Designing a minibinder against a DUF4268 domain-containing protein

Our target is a DUF4268 domain-containing protein from Erysipelotrichales.

Here is the target sequence: MKIDLRDIFPNETTDFTPWLAKNNLIPDIAKTLNIFDNPISLFKTEATIGEYRIDMIYKEKEGEGGLIVENQYENSDSKHLGQVLIYSQLTNISNILWICESVKIEHRRVSDMLKTTSIIPIAIEFHQIDEGYIMNVHAYKKDTPSIISYKLDKDLKVEYRKI

And here is the starting design, a 79-residue minibinder: GAEEEFKFEAEVALSAAESVAKEYGLSEEEQKEFRGVLERYIAQRKPEIAIKIASKFYAANEKQGGEVNLSEFLAEVQQ

In silico complex, binder last:
Amino acid sequence: MKIDLRDIFPNETTDFTPWLAKNNLIPDIAKTLNIFDNPISLFKTEATIGEYRIDMIYKEKEGEGGLIVENQYENSDSKHLGQVLIYSQLTNISNILWICESVKIEHRRVSDMLKTTSIIPIAIEFHQIDEGYIMNVHAYKKDTPSIISYKLDKDLKVEYRKI
Amino acid sequence: GAEEEFKFEAEVALSAAESVAKEYGLSEEEQKEFRGVLERYIAQRKPEIAIKIASKFYAANEKQGGEVNLSEFLAEVQQ
């Protein structure tokens, strides 16, 4: 049974984003999506650049690549799409995971059109099961869209995954 | 163990299929047809095939703007 992400993580900034960081889920997703040749690690959360605040920045451990991660508890919209493009320009980081409650097809198509900035829109869905949860990560990567599935126990720890 | 892994894979196939069906606007009849095919493979203890079918349907729709006909897709993938 699909459940609202807010029922598990009441607040994005204090619950969801820290949980992503603590459980190394972003590095695992990035590896599965073949975004970088090398592992990545969390560089900064709540990164401030001028008047802007970026949720998460990851960097390659043994490379020059960077990854912006923007989380939102809303459906995709043009405002947030514009924001992540601004973040890319301000940081000179060209890879973005854009995590939304759902991602409209027009925003997926716009993301696919970009040549120098790589935006991979992501929708995360939780399904409650008898002994925990299934988390389905819908990745809308150009040419190779995929669903990455995790089995989580009642304490939100990863037990299994399926690609 | 093996039984836990089977249950996980079955739930992945069905949950993924439900999400994809709703995302691409399948009718109630089409959703039932899609789920029915996947449940038959799960009943045969082949949840990995059910997952592959759901994933292929997702990928095909994403590439074709959501215009994939379910019945034609299912006929082709089951050959």

Every structure and every change in binding you will hear about is a computed prediction, with no measurement to confirm it.

We begin with E23R, in the binder's first helix. E23 forms a salt bridge with target R108, and both hydrogen-bonds to and rests against target Y140. The variant is predicted to be strongly affinity-lowering relative to the starting design, our reference. It cannot be placed reliably on the target, but putting a positive charge beside R108 probably turns attraction into repulsion.

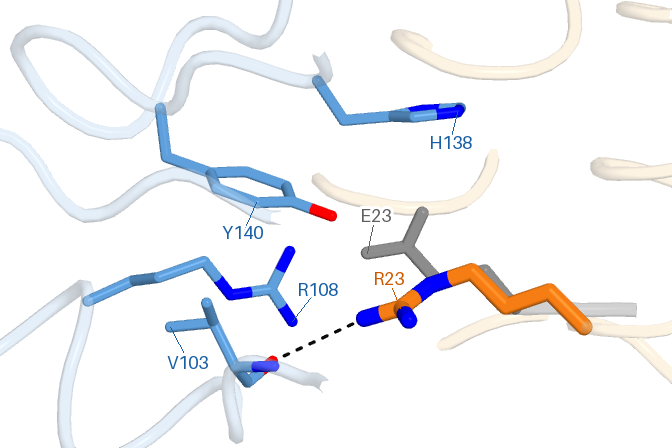
E23R near target R108, H138 and Y140, with the old side chain in gray, the new one in orange and target residues in blue. Throughout, dashed lines are the polar contacts of just the one model drawn; the text follows the consensus of the predictions, so the two can differ.

Next is E62I, in the third helix. Binder E62 lies against target R108, Y140 and P145, pairs with the charges of R108 and R109, and makes a backbone hydrogen bond to R109. Predicted affinity goes down. No dependable bound structure emerges, though the likely cost is the charge pairing, which isoleucine cannot supply.

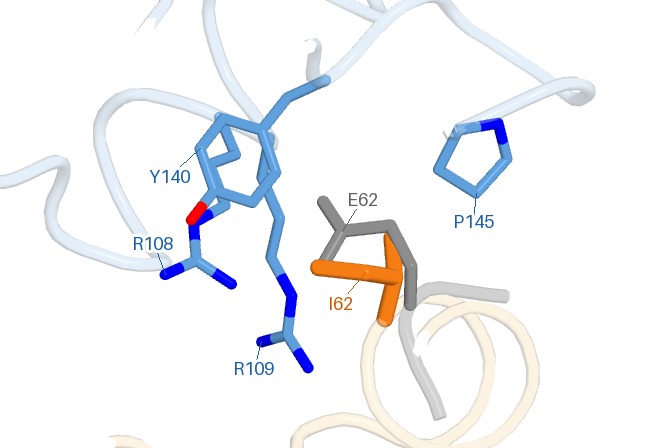
E62I with target R108, R109, Y140 and P145.

Back in the first helix, we try S15P. The serine sits against target H127 and hydrogen-bonds to N136. In the model, S15P appears to compromise binding severely, and the binder's position becomes uncertain. Proline removes the hydroxyl and tends to distort a helix, so either effect could be responsible.

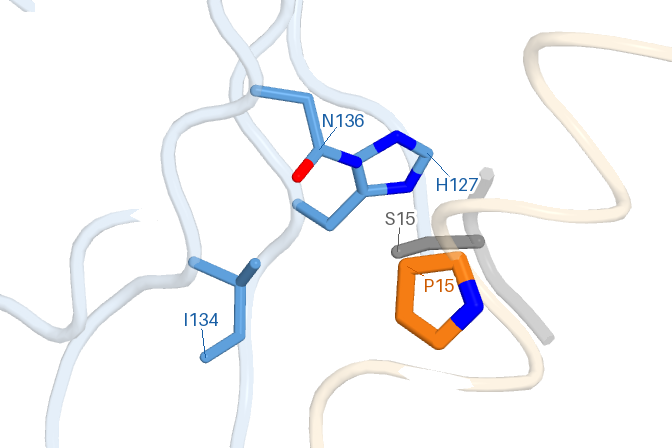
S15P with target H127, I134 and N136.

N61T changes a third-helix residue that only grazes target R109. Here's the takeaway: predicted binding deteriorates sharply. There is no trustworthy complex to inspect, and so faint a contact doesn't explain the result.

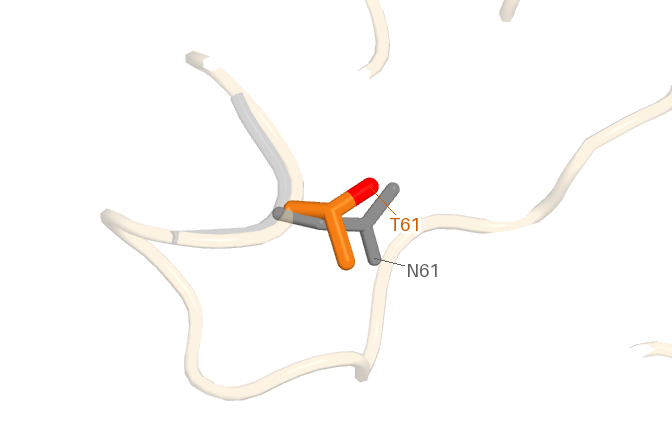
N61T, with no target residue close enough to be drawn.

Now take E11K. Binder E11, in the first helix, leans on target I129 and I134. Computed against the reference, the outcome is strongly negative for binding, with no convincing docked arrangement. The glutamate has no salt bridge to the target to lose, so its contacts leave the cost of reversing its charge unexplained.

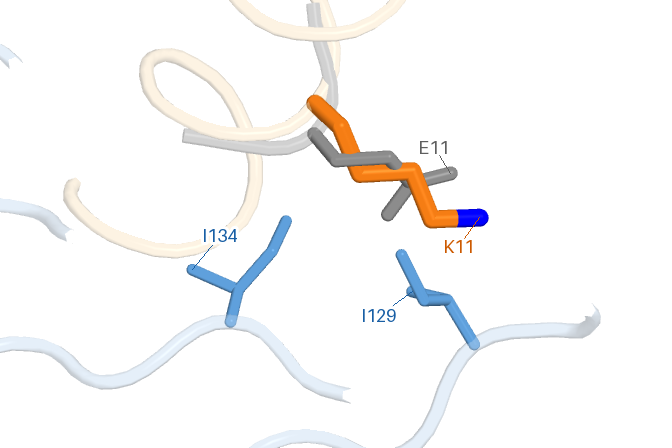
E11K with target I129 and I134.

In the same helix comes F8A. The phenylalanine nestles among target I134, S149, Y150, K151, Y160, R161 and K162. As a result of F8A, a great deal of predicted affinity is lost. The binding mode is unresolved, but a lone methyl group is presumably too small to cover this patch.

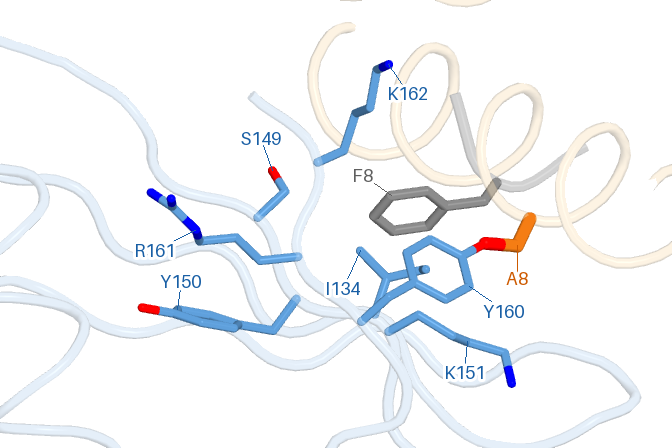
F8A with target I134, S149, Y150, K151, Y160, R161 and K162.

A few turns along is S19A, where the serine hydrogen-bonds to target E125. This variant is predicted to be strongly affinity-lowering, and it finds no reliable placement. Alanine suits a helix and differs only by the hydroxyl, which suggests that the hydrogen bond matters.

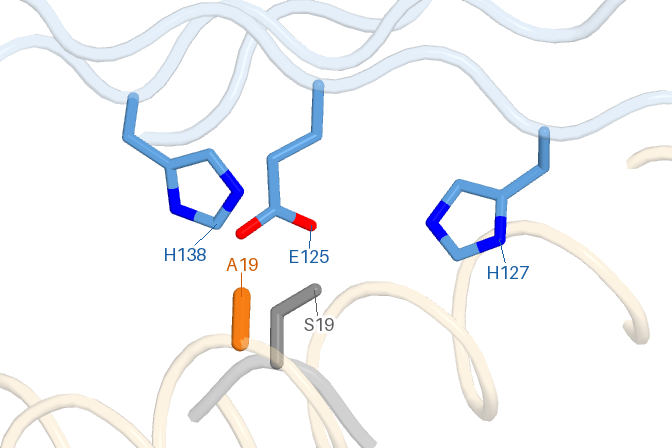
S19A with target E125, H127 and H138.

With E62N, we return to the binder glutamate that pairs with target R108 and R109. The computed affinity drops, and the bound geometry is uncertain. Neither polar asparagine nor nonpolar isoleucine stands in for glutamate, which points toward a need for its negative charge.

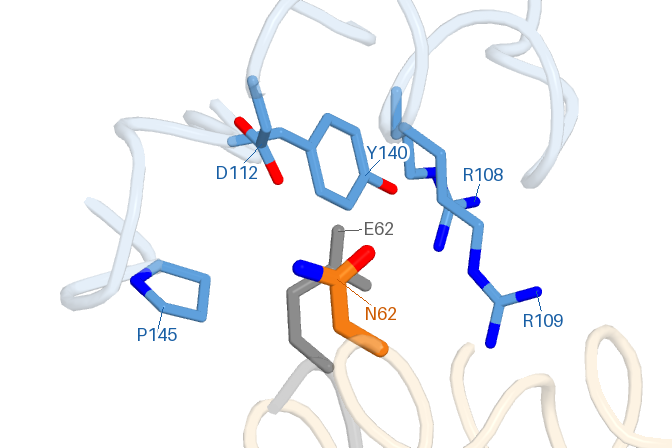
E62N with target R108, R109, D112, Y140 and P145.

E23D shortens the binder side chain that meets target R108 and Y140 by one carbon. According to the calculation, it appears to compromise binding, though less than arginine does. Without a credible complex we can only infer why: aspartate keeps the charge but may lack the reach.

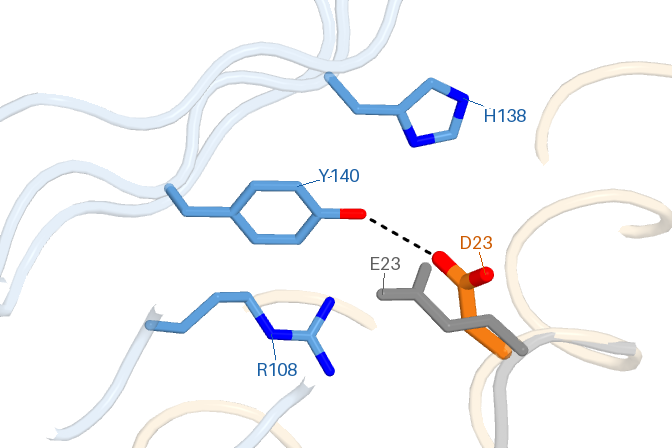
E23D with target R108, H138 and Y140.

Then we have E9L, at a first-helix glutamate that forms a salt bridge with target K162. The message here is that predicted binding deteriorates. The model offers no firm placement. Losing the bridge may contribute, but so may putting a greasy side chain in a polar spot.

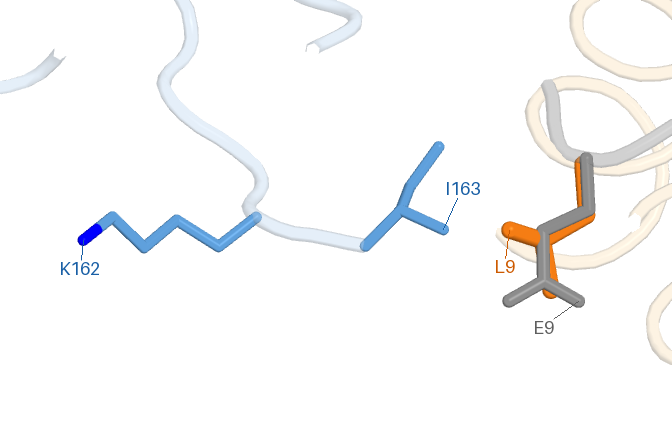
E9L with target K162 and I163.

Over in the third helix, consider Y58F. The tyrosine hydrogen-bonds to the backbone of target A139 and lies against Y140, P145, S146 and I147. Compared with the reference, the computed outcome is strongly positive for binding. Phenylalanine gives up the hydrogen bond, keeps those neighbors and also touches target H138, while binder K63 settles against target P145. Perhaps the ring seats better without a hydroxyl that is costly to take out of water. We carry Y58F forward in the new reference.

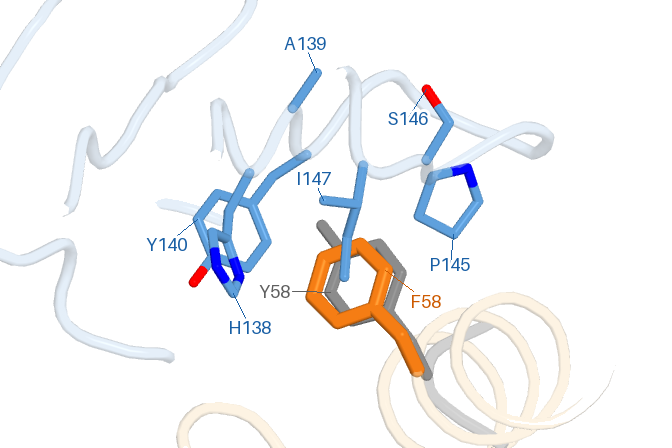
Y58F with target H138, A139, Y140, P145, S146 and I147.

On that background we try A16R, where the first-helix alanine just brushes target N136 and I147. With this substitution, predicted affinity is gained. The arginine lies along target I147 and hydrogen-bonds to S149 and to the backbones of I147 and K162. Binder S19 adds a hydrogen bond to target H127, although binder V12 loses touch with target I134. The long side chain seems to reach polar groups that alanine leaves unused. The reference now carries both Y58F and A16R.

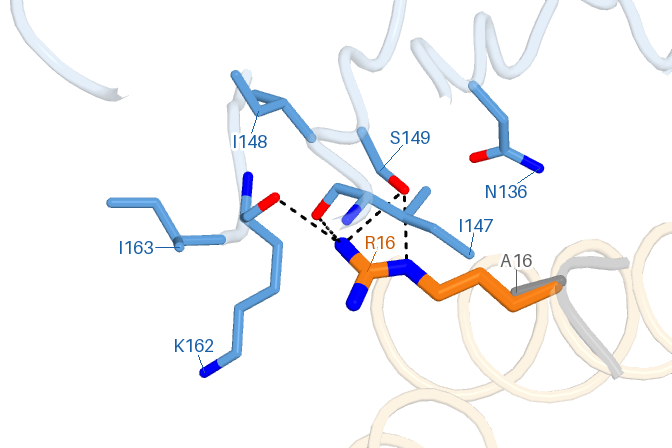
A16R with target N136, I147, I148, S149, K162 and I163.

I51P replaces a third-helix isoleucine that rests on target K162. The variant is predicted to be strongly affinity-lowering. Proline makes no lasting contact with the target. Binder E9 now leans on K162, and binder K22 comes close to the like charge of target K2. Lost packing, a disturbed helix and that repulsion could all contribute.

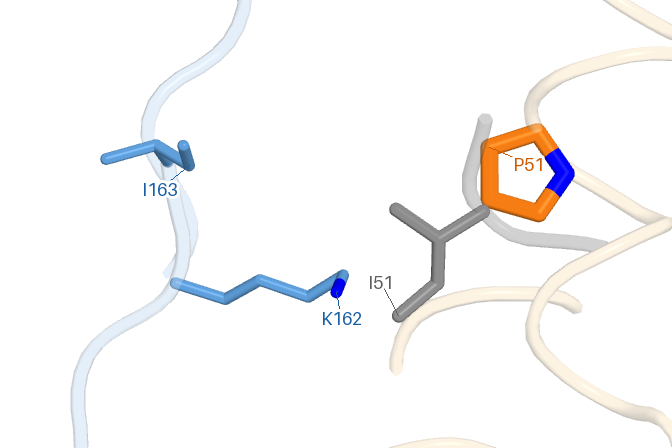
I51P with target K162 and I163.

Now F8V. In the current reference, binder F8 touches target I134, K151, Y160, R161 and K162. Predicted affinity comes out essentially flat, so we keep the reference. Valine holds on to K151 and Y160, binder V12 regains target I134, and binder S19 loses its bond to target H127. A medium-sized nonpolar group may be enough here, although alanine was tested on the starting design, so the comparison is imperfect.

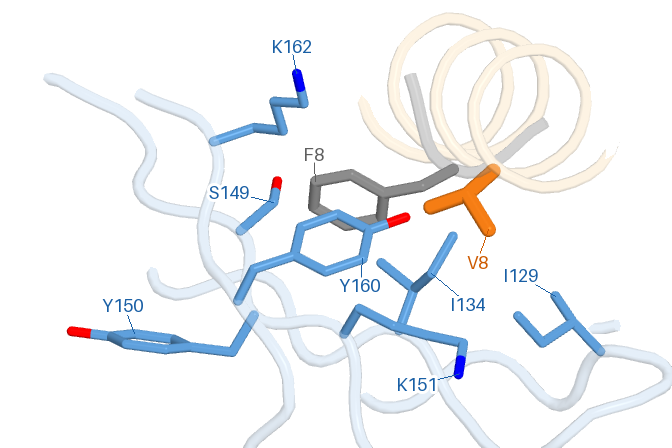
F8V with target I129, I134, S149, Y150, K151, Y160 and K162.

E9K reverses the charge of the binder residue paired with target K162. In the model it appears to be neutral, and the reference stands. The lysine makes no persistent target contact, but binder E48 picks up a salt bridge with K162, which may compensate. So the bridge from position 9 looks replaceable here, and leucine's earlier cost may reflect its greasiness or the different background.

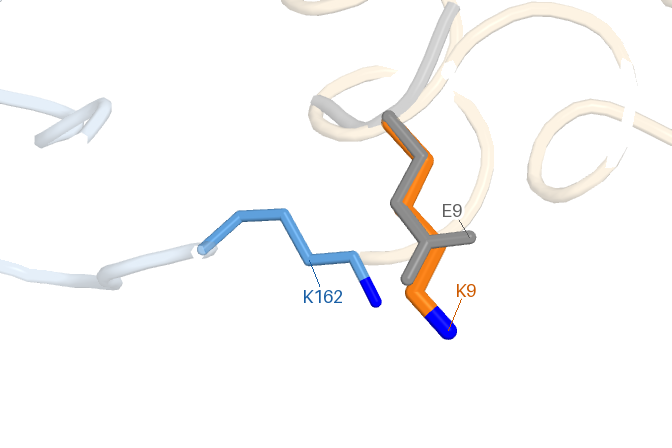
E9K with target K162.

Next comes V12Q, at a first-helix valine resting on target S149. The takeaway is that predicted binding deteriorates badly. Glutamine touches both S149 and K162, but its neighbors on the binder give up contacts: F8 with target R161, E11 with target I134, and R16 its hydrogen bond to the K162 backbone. The longer, polar side chain probably crowds them out of position.

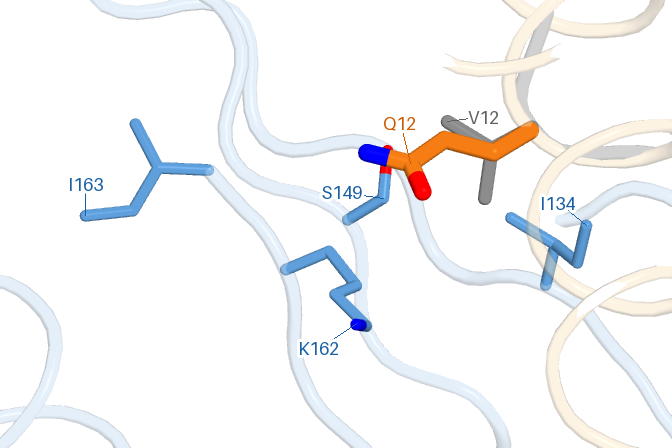
V12Q with target I134, S149, K162 and I163.

For E62G, the reference glutamate lies against target R108, Y140 and P145 and forms a salt bridge with R108. Set against that reference, the computed outcome is negative for binding. Glycine only skims R108 and P145, though binder F58 picks up contact with target H138. As with isoleucine and asparagine, the missing charge is a likely cause, and glycine may also loosen the helix.

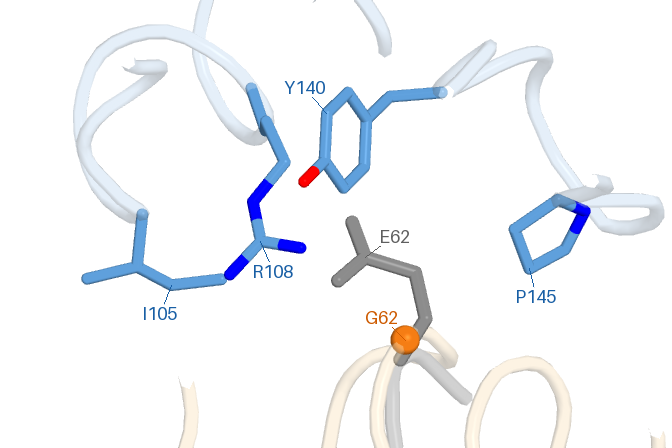
E62G with target I105, R108, Y140 and P145.

The best design overall therefore carries Y58F and A16R. It is predicted to bind far better than the starting design, and its interface is modelled with confidence.

Here is its sequence: GAEEEFKFEAEVALSRAESVAKEYGLSEEEQKEFRGVLERYIAQRKPEIAIKIASKFFAANEKQGGEVNLSEFLAEVQQ

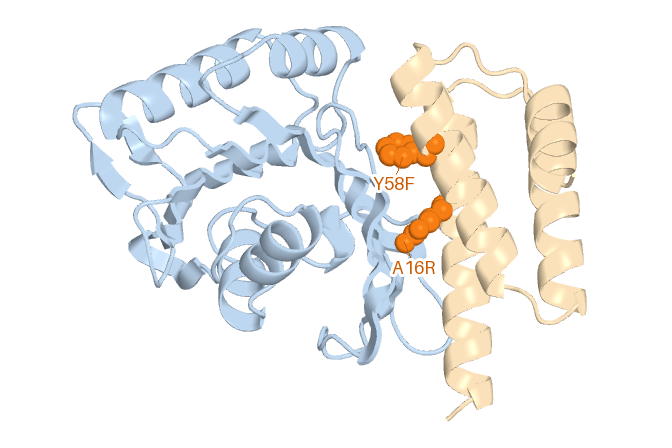
The whole final complex, with the target in pale blue, the binder in pale orange and the side chains that differ from the start as orange spheres.

So what does this target want? The predictions favor a binder that grips it with the first and third helices. Around target R108 and Y140, they favor glutamate at binder positions 23 and 62, with length as well as charge apparently mattering at 23. At 58 they prefer phenylalanine to tyrosine, lying against target Y140, P145, S146 and I147. At 16 they favor arginine, which reaches target S149 and the nearby backbone.

Along the first helix, they support serines at binder positions 15 and 19 for hydrogen bonds to target N136, E125 and H127, a compact valine at 12, and a nonpolar side chain larger than alanine at 8. Target K162 is met by binder I51 and by an acidic partner, which need not come from position 9. The predictions argue against proline at 15 or 51, arginine or aspartate at 23, an uncharged residue at 62, glutamine at 12 and leucine at 9. They also favor keeping binder E11 and N61, for reasons the contacts do not reveal.